Q: The target is Cts1E, an ImpE family type VI secretion protein from Enterobacterales: MLTTNRLRELLSAYTWDELQDMFSHKLKKRPADRDARGMLATLWCVEGKWDKALIQADILRTTDEGESRDGELLKNLILSEMVREKVLAGERVVSTLDGASVEWMDRLQQANTAAAKGDEKEADRLRGEAFDLASITPGEGEKAGKFNWIADGDGRLGPVCEFICAGGYRWVPFEQIQSLKTRAPANLTDLLWLPAVITVAQRSWHGYLPARYPVIENATLACKLGDETHWNPQTELLTTGSGRKMWITDTQDFSVMEMGELEFSGGVEHG

The starting nanobody, numbered sequentially along its chain, is: QVQLQESGGGLVQPGGSLRLSCAASGTTILSYFMGWYRQAPGKERELVASIIGRRKIIYAESVEGRFTISRDNVKNTLYLQMNSLKPEDTAMYYCRDLNRMSWGQGTQVTVSS

A: Every structure and binding outcome here is a computed prediction, not a measurement.

Q: What does the binder replacement R54→D do in CDR2?

A: The backbone of R54 hydrogen-bonds to target D132. The replacement is predicted to be tolerated, without gain, so the starting design remains the template, the best design so far. D54 makes no lasting contact, suggesting that the bond is dispensable.

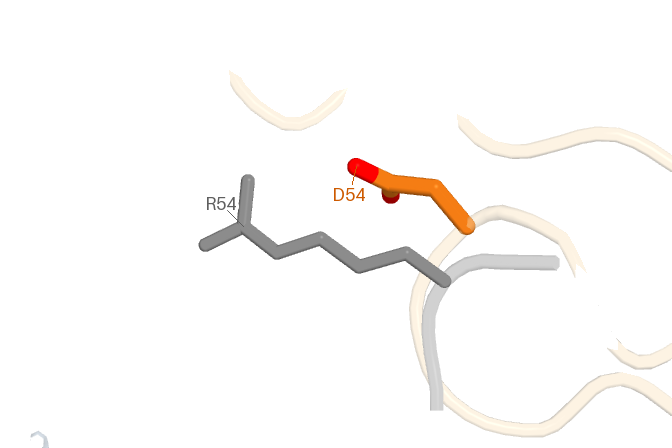
R54→D is shown with the old binder overlaid on the new pose, the old side chain gray and the new orange, while target residues, otherwise blue, are too distant to appear. Throughout, dashed lines are the polar contacts of just the one model drawn; a bond that most other predictions lack is treated as absent in the text.

Q: Binder I52, also in CDR2, rests against target W149. What about I52→T?

A: It scores below the template. No reliable pose emerges, but threonine is probably too small and polar to cover the tryptophan well.

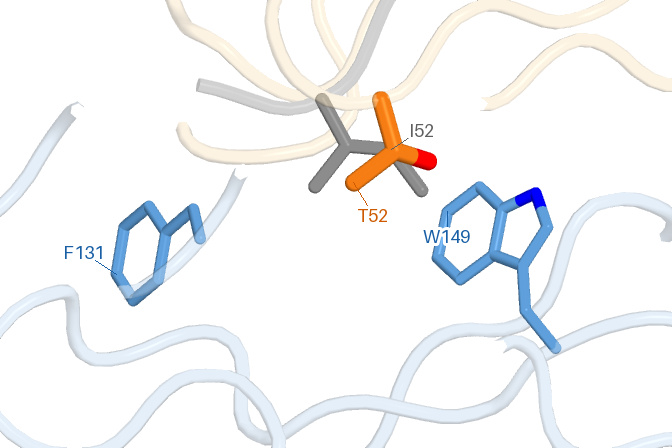
I52→T is shown with target F131 and W149.

Q: And K56→P, where the CDR2 lysine only grazes target F131, D132, A134 and I136?

A: Predicted affinity is lower. The binder's placement becomes uncertain, so contacts offer no explanation; proline may restrict the loop's backbone.

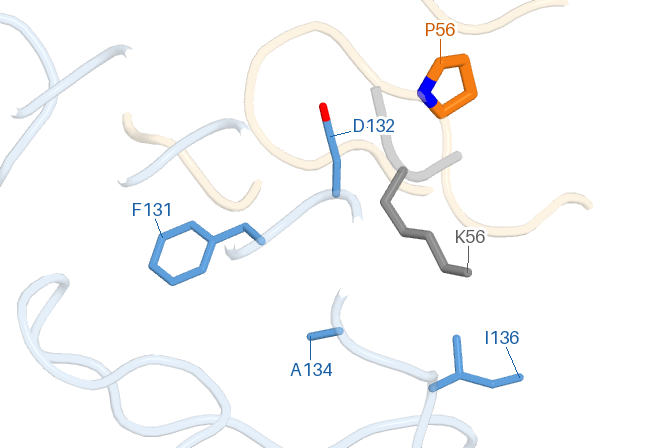
K56→P is overlaid on the template's pose beside target F131, D132, A134 and I136.

Q: In CDR3, N99 hydrogen-bonds to the backbone of target G153. How does N99→V fare?

A: It is predicted to bind far more tightly and becomes the template. Valine packs against target G153 and W231, and its backbone hydrogen-bonds to W231. The pose also shifts, letting binder Y32 bond to the backbone of target D152. A compact nonpolar side chain seems to suit the tryptophan's surroundings, though the shift may contribute too.

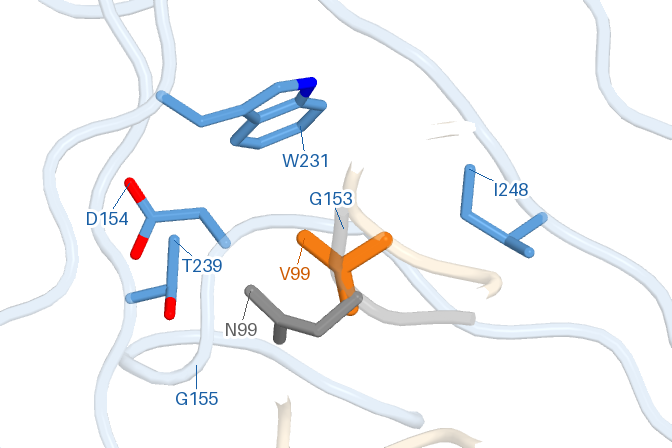
N99→V is shown with target G153, D154, G155, W231, T239 and I248.

Q: Besides that bond, Y32 in CDR1 touches target F131, G155 and L237. What follows from Y32→F?

A: The predicted effect is strongly negative, with no dependable pose. Only the hydroxyl is removed, which suggests that its hydrogen bonding helps anchor the loop.

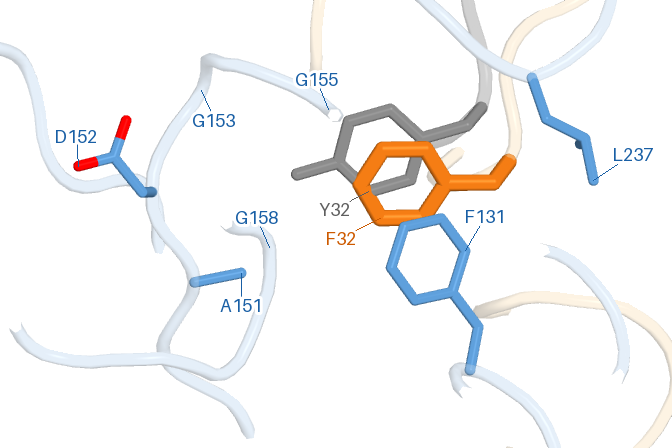
Y32→F is shown among target residues including F131, D152, G155 and L237.

Q: I58 in CDR2 lies against target I136, N148 and W149. What does I58→Y do?

A: It scores far below the template. Tyrosine touches and hydrogen-bonds to N148 but gives up I136 and W149. One polar bond apparently cannot repay the lost hydrophobic packing.

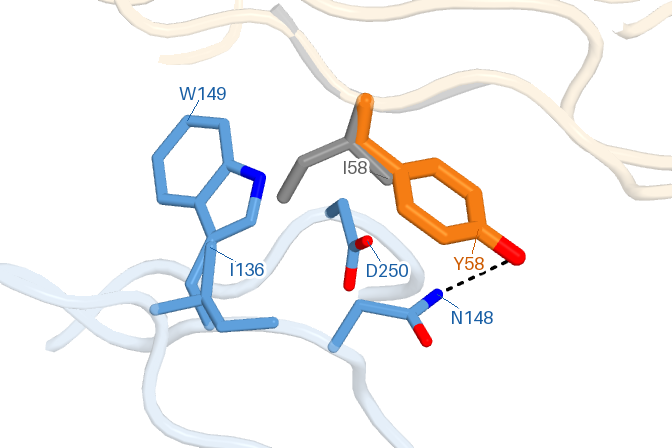
I58→Y is shown with target I136, N148, W149 and D250.

Q: What about F33→I in CDR1, where the ring meets target W149, I248 and T249?

A: This is predicted to be advantageous and joins V99 in the template. I33 keeps only W149, but binder S50 gains a hydrogen bond to that residue, and binder L98 now packs against target W149 and I248. Although binder I52 and K56 each lose some packing, the smaller side chain may let its neighbours settle onto the target's strands.

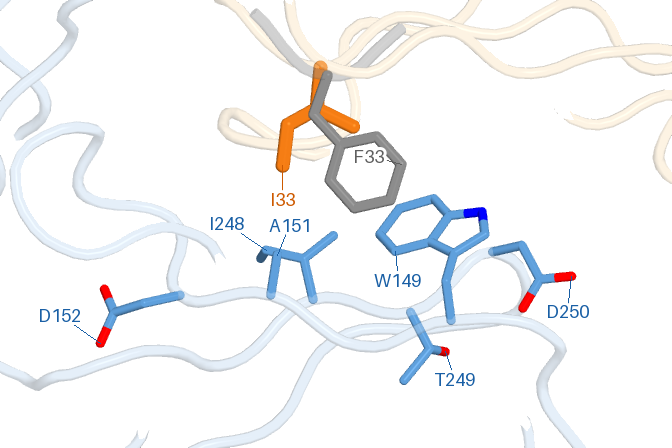
F33→I is shown among target residues including W149, I248 and T249.

Q: R55 in CDR2 lies against target D132 and forms a salt bridge with it. How does R55→T compare?

A: It is predicted to bind more weakly. Threonine hydrogen-bonds to D132, but a short, neutral side chain is probably a poorer partner for this acidic helix residue.

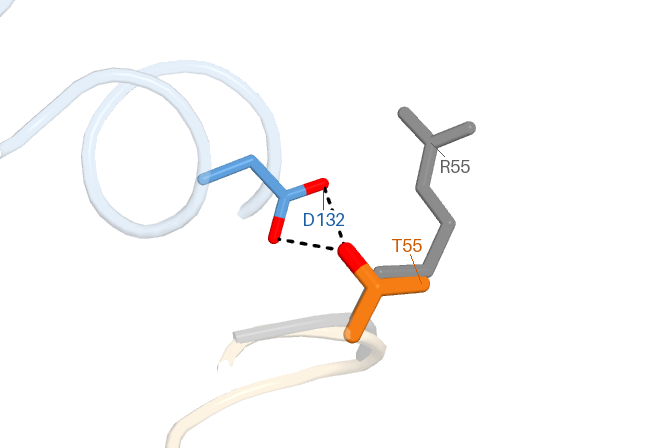
R55→T is shown with target D132.

Q: I29 in CDR1 touches target T235. What happens with I29→Y?

A: Predicted affinity is higher, and Y29 is carried forward in the template. Tyrosine spans target Q234, T235 and E236, so its broad ring and polar tip probably cover this polar stretch better.

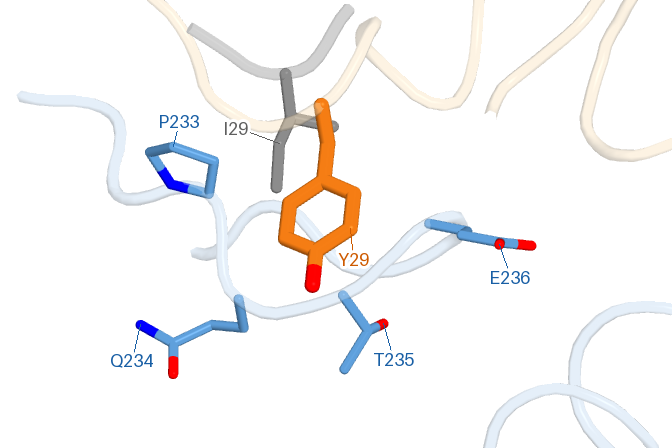
I29→Y is shown with target P233, Q234, T235 and E236.

Q: And the trial of L98→F, where the CDR3 leucine sits on target W149 and I248?

A: It scores level with the template, which keeps leucine. Phenylalanine holds both contacts and reaches target D250, while binder R100 loses target W231. The gain and loss may cancel.

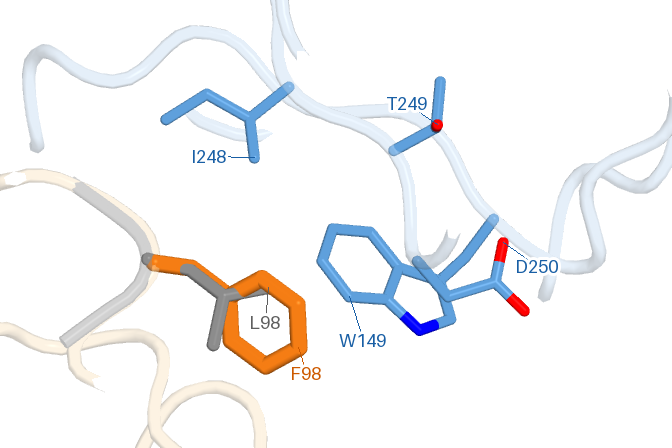
L98→F is shown with target W149, I248, T249 and D250.

Q: In the template, R100 of CDR3 still leans on target W231. What does R100→Y change?

A: The predicted effect is neutral, so arginine stays. Tyrosine also lies against W231, suggesting that this contact needs no positive charge.

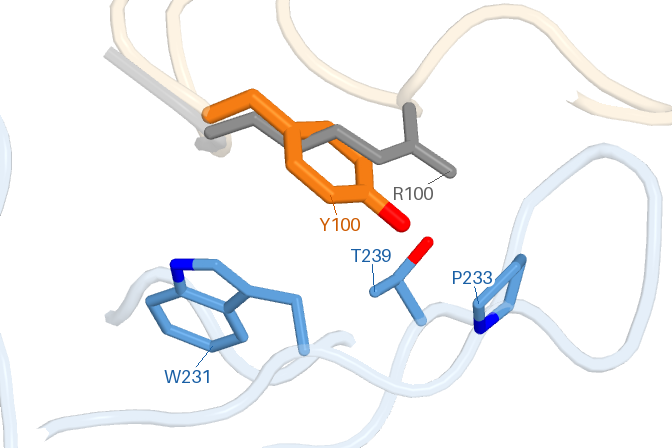
R100→Y is shown with target W231, P233 and T239.

Q: Returning to binder I52 and its contact with target W149, what about I52→A?

A: It is predicted to be very damaging. Alanine has no stable contact, and binder S50 also loses its packing against W149. Together with the threonine trial, this points to a need for nonpolar bulk.

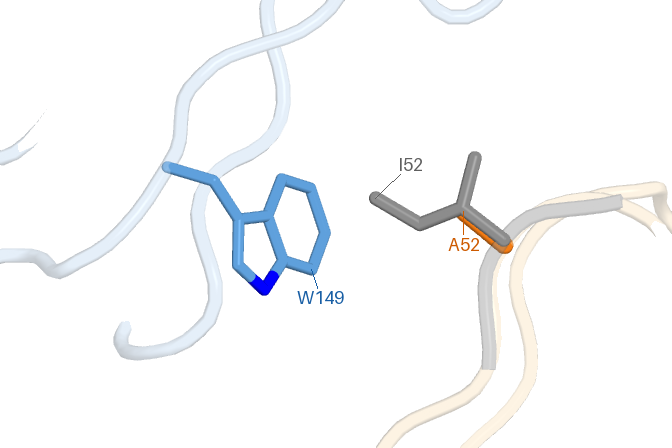
I52→A is shown with target W149.

Q: Binder R55 still pairs with target D132. How does R55→K fare?

A: Predicted affinity is about the same, and the template stands. Lysine packs against D132 and makes a backbone hydrogen bond to it. Given the threonine result, length or positive charge may matter more than arginine's particular salt bridge.

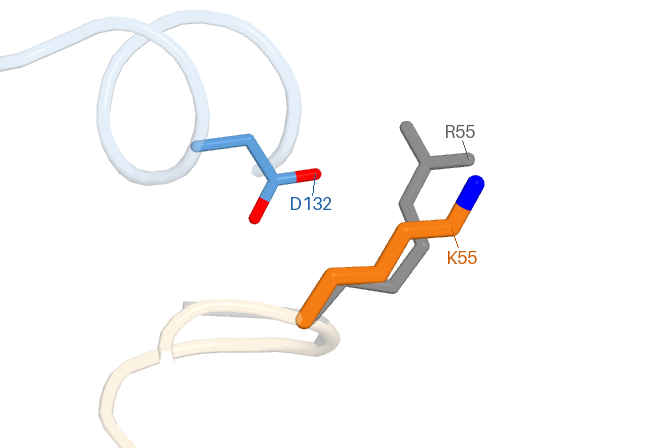
R55→K is shown with target D132.

Q: S31 in CDR1 just brushes target T239. What does S31→L do?

A: It is predicted to bind much more weakly. Leucine packs against T239 and binder Y32 reaches target D154, while binder L98 loses target I248. These changes do not clearly explain so large a drop, though crowding is possible.

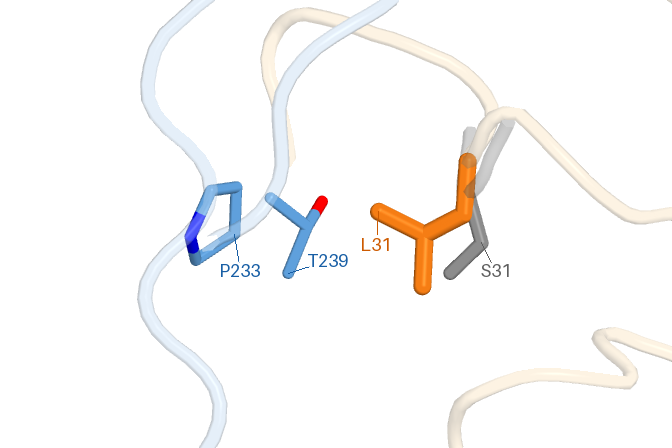
S31→L is shown with target P233 and T239.

Q: And S50→R, where the CDR2 serine touches and hydrogen-bonds to target W149?

A: That scores far below the template. Arginine keeps the contact but not the bond. Binder L47 also loses target D250, and binder K56 loses its bond to the backbone of target D132. The long side chain probably fits poorly here and displaces its neighbours.

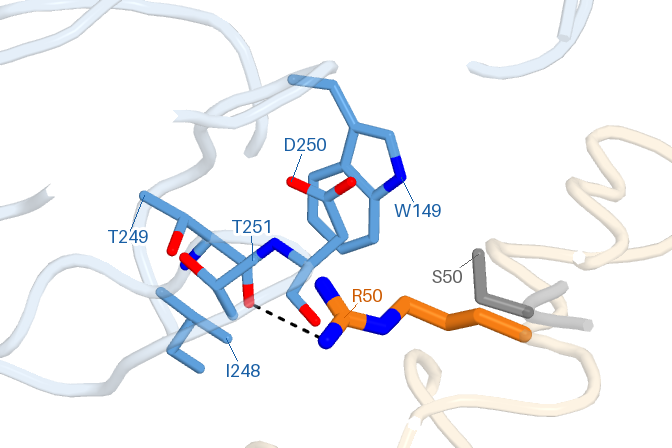
S50→R is shown with target W149, I248, T249, D250 and T251.

Q: Which design comes out best overall?

A: It carries I29→Y + F33→I + N99→V and is predicted to bind far more tightly than the start, with a confidently modelled interface. Its sequence is: QVQLQESGGGLVQPGGSLRLSCAASGTTYLSYIMGWYRQAPGKERELVASIIGRRKIIYAESVEGRFTISRDNVKNTLYLQMNSLKPEDTAMYYCRDLVRMSWGQGTQVTVSS

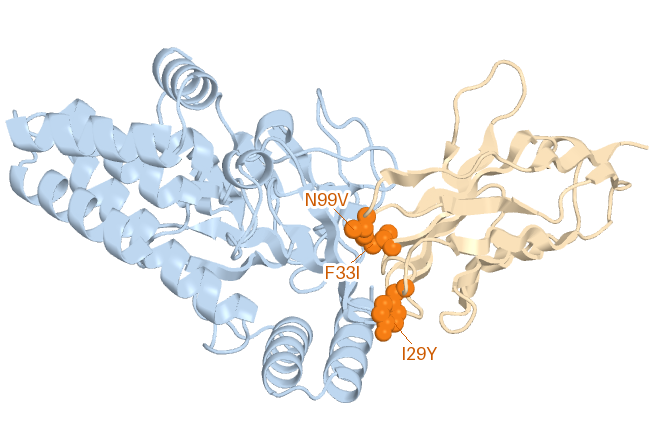
The whole complex shows the target in pale blue and the binder in pale orange, with I29→Y + F33→I + N99→V as orange spheres.

Q: What does this target want from a binder?

A: The predictions favor medium-sized nonpolar side chains at binder positions 33, 52 and 58 around target W149, with a small hydrogen-bonding serine at 50 and leucine or phenylalanine at 98. They favor valine at 99 against target W231, tyrosine at 32 bonding to the backbone of target D152, tyrosine at 29 along target Q234 to E236, and a long, positive residue at 55 facing target D132. Binder Y37 and R96 add modelled polar links to target D250 and D253, though no trial tests them, while positions 54 and 100 show some latitude.

The predictions argue against shrinking binder residues 52 or 55, removing the hydroxyl at 32, placing proline at 56, or adding bulk at 31, 50 or 58.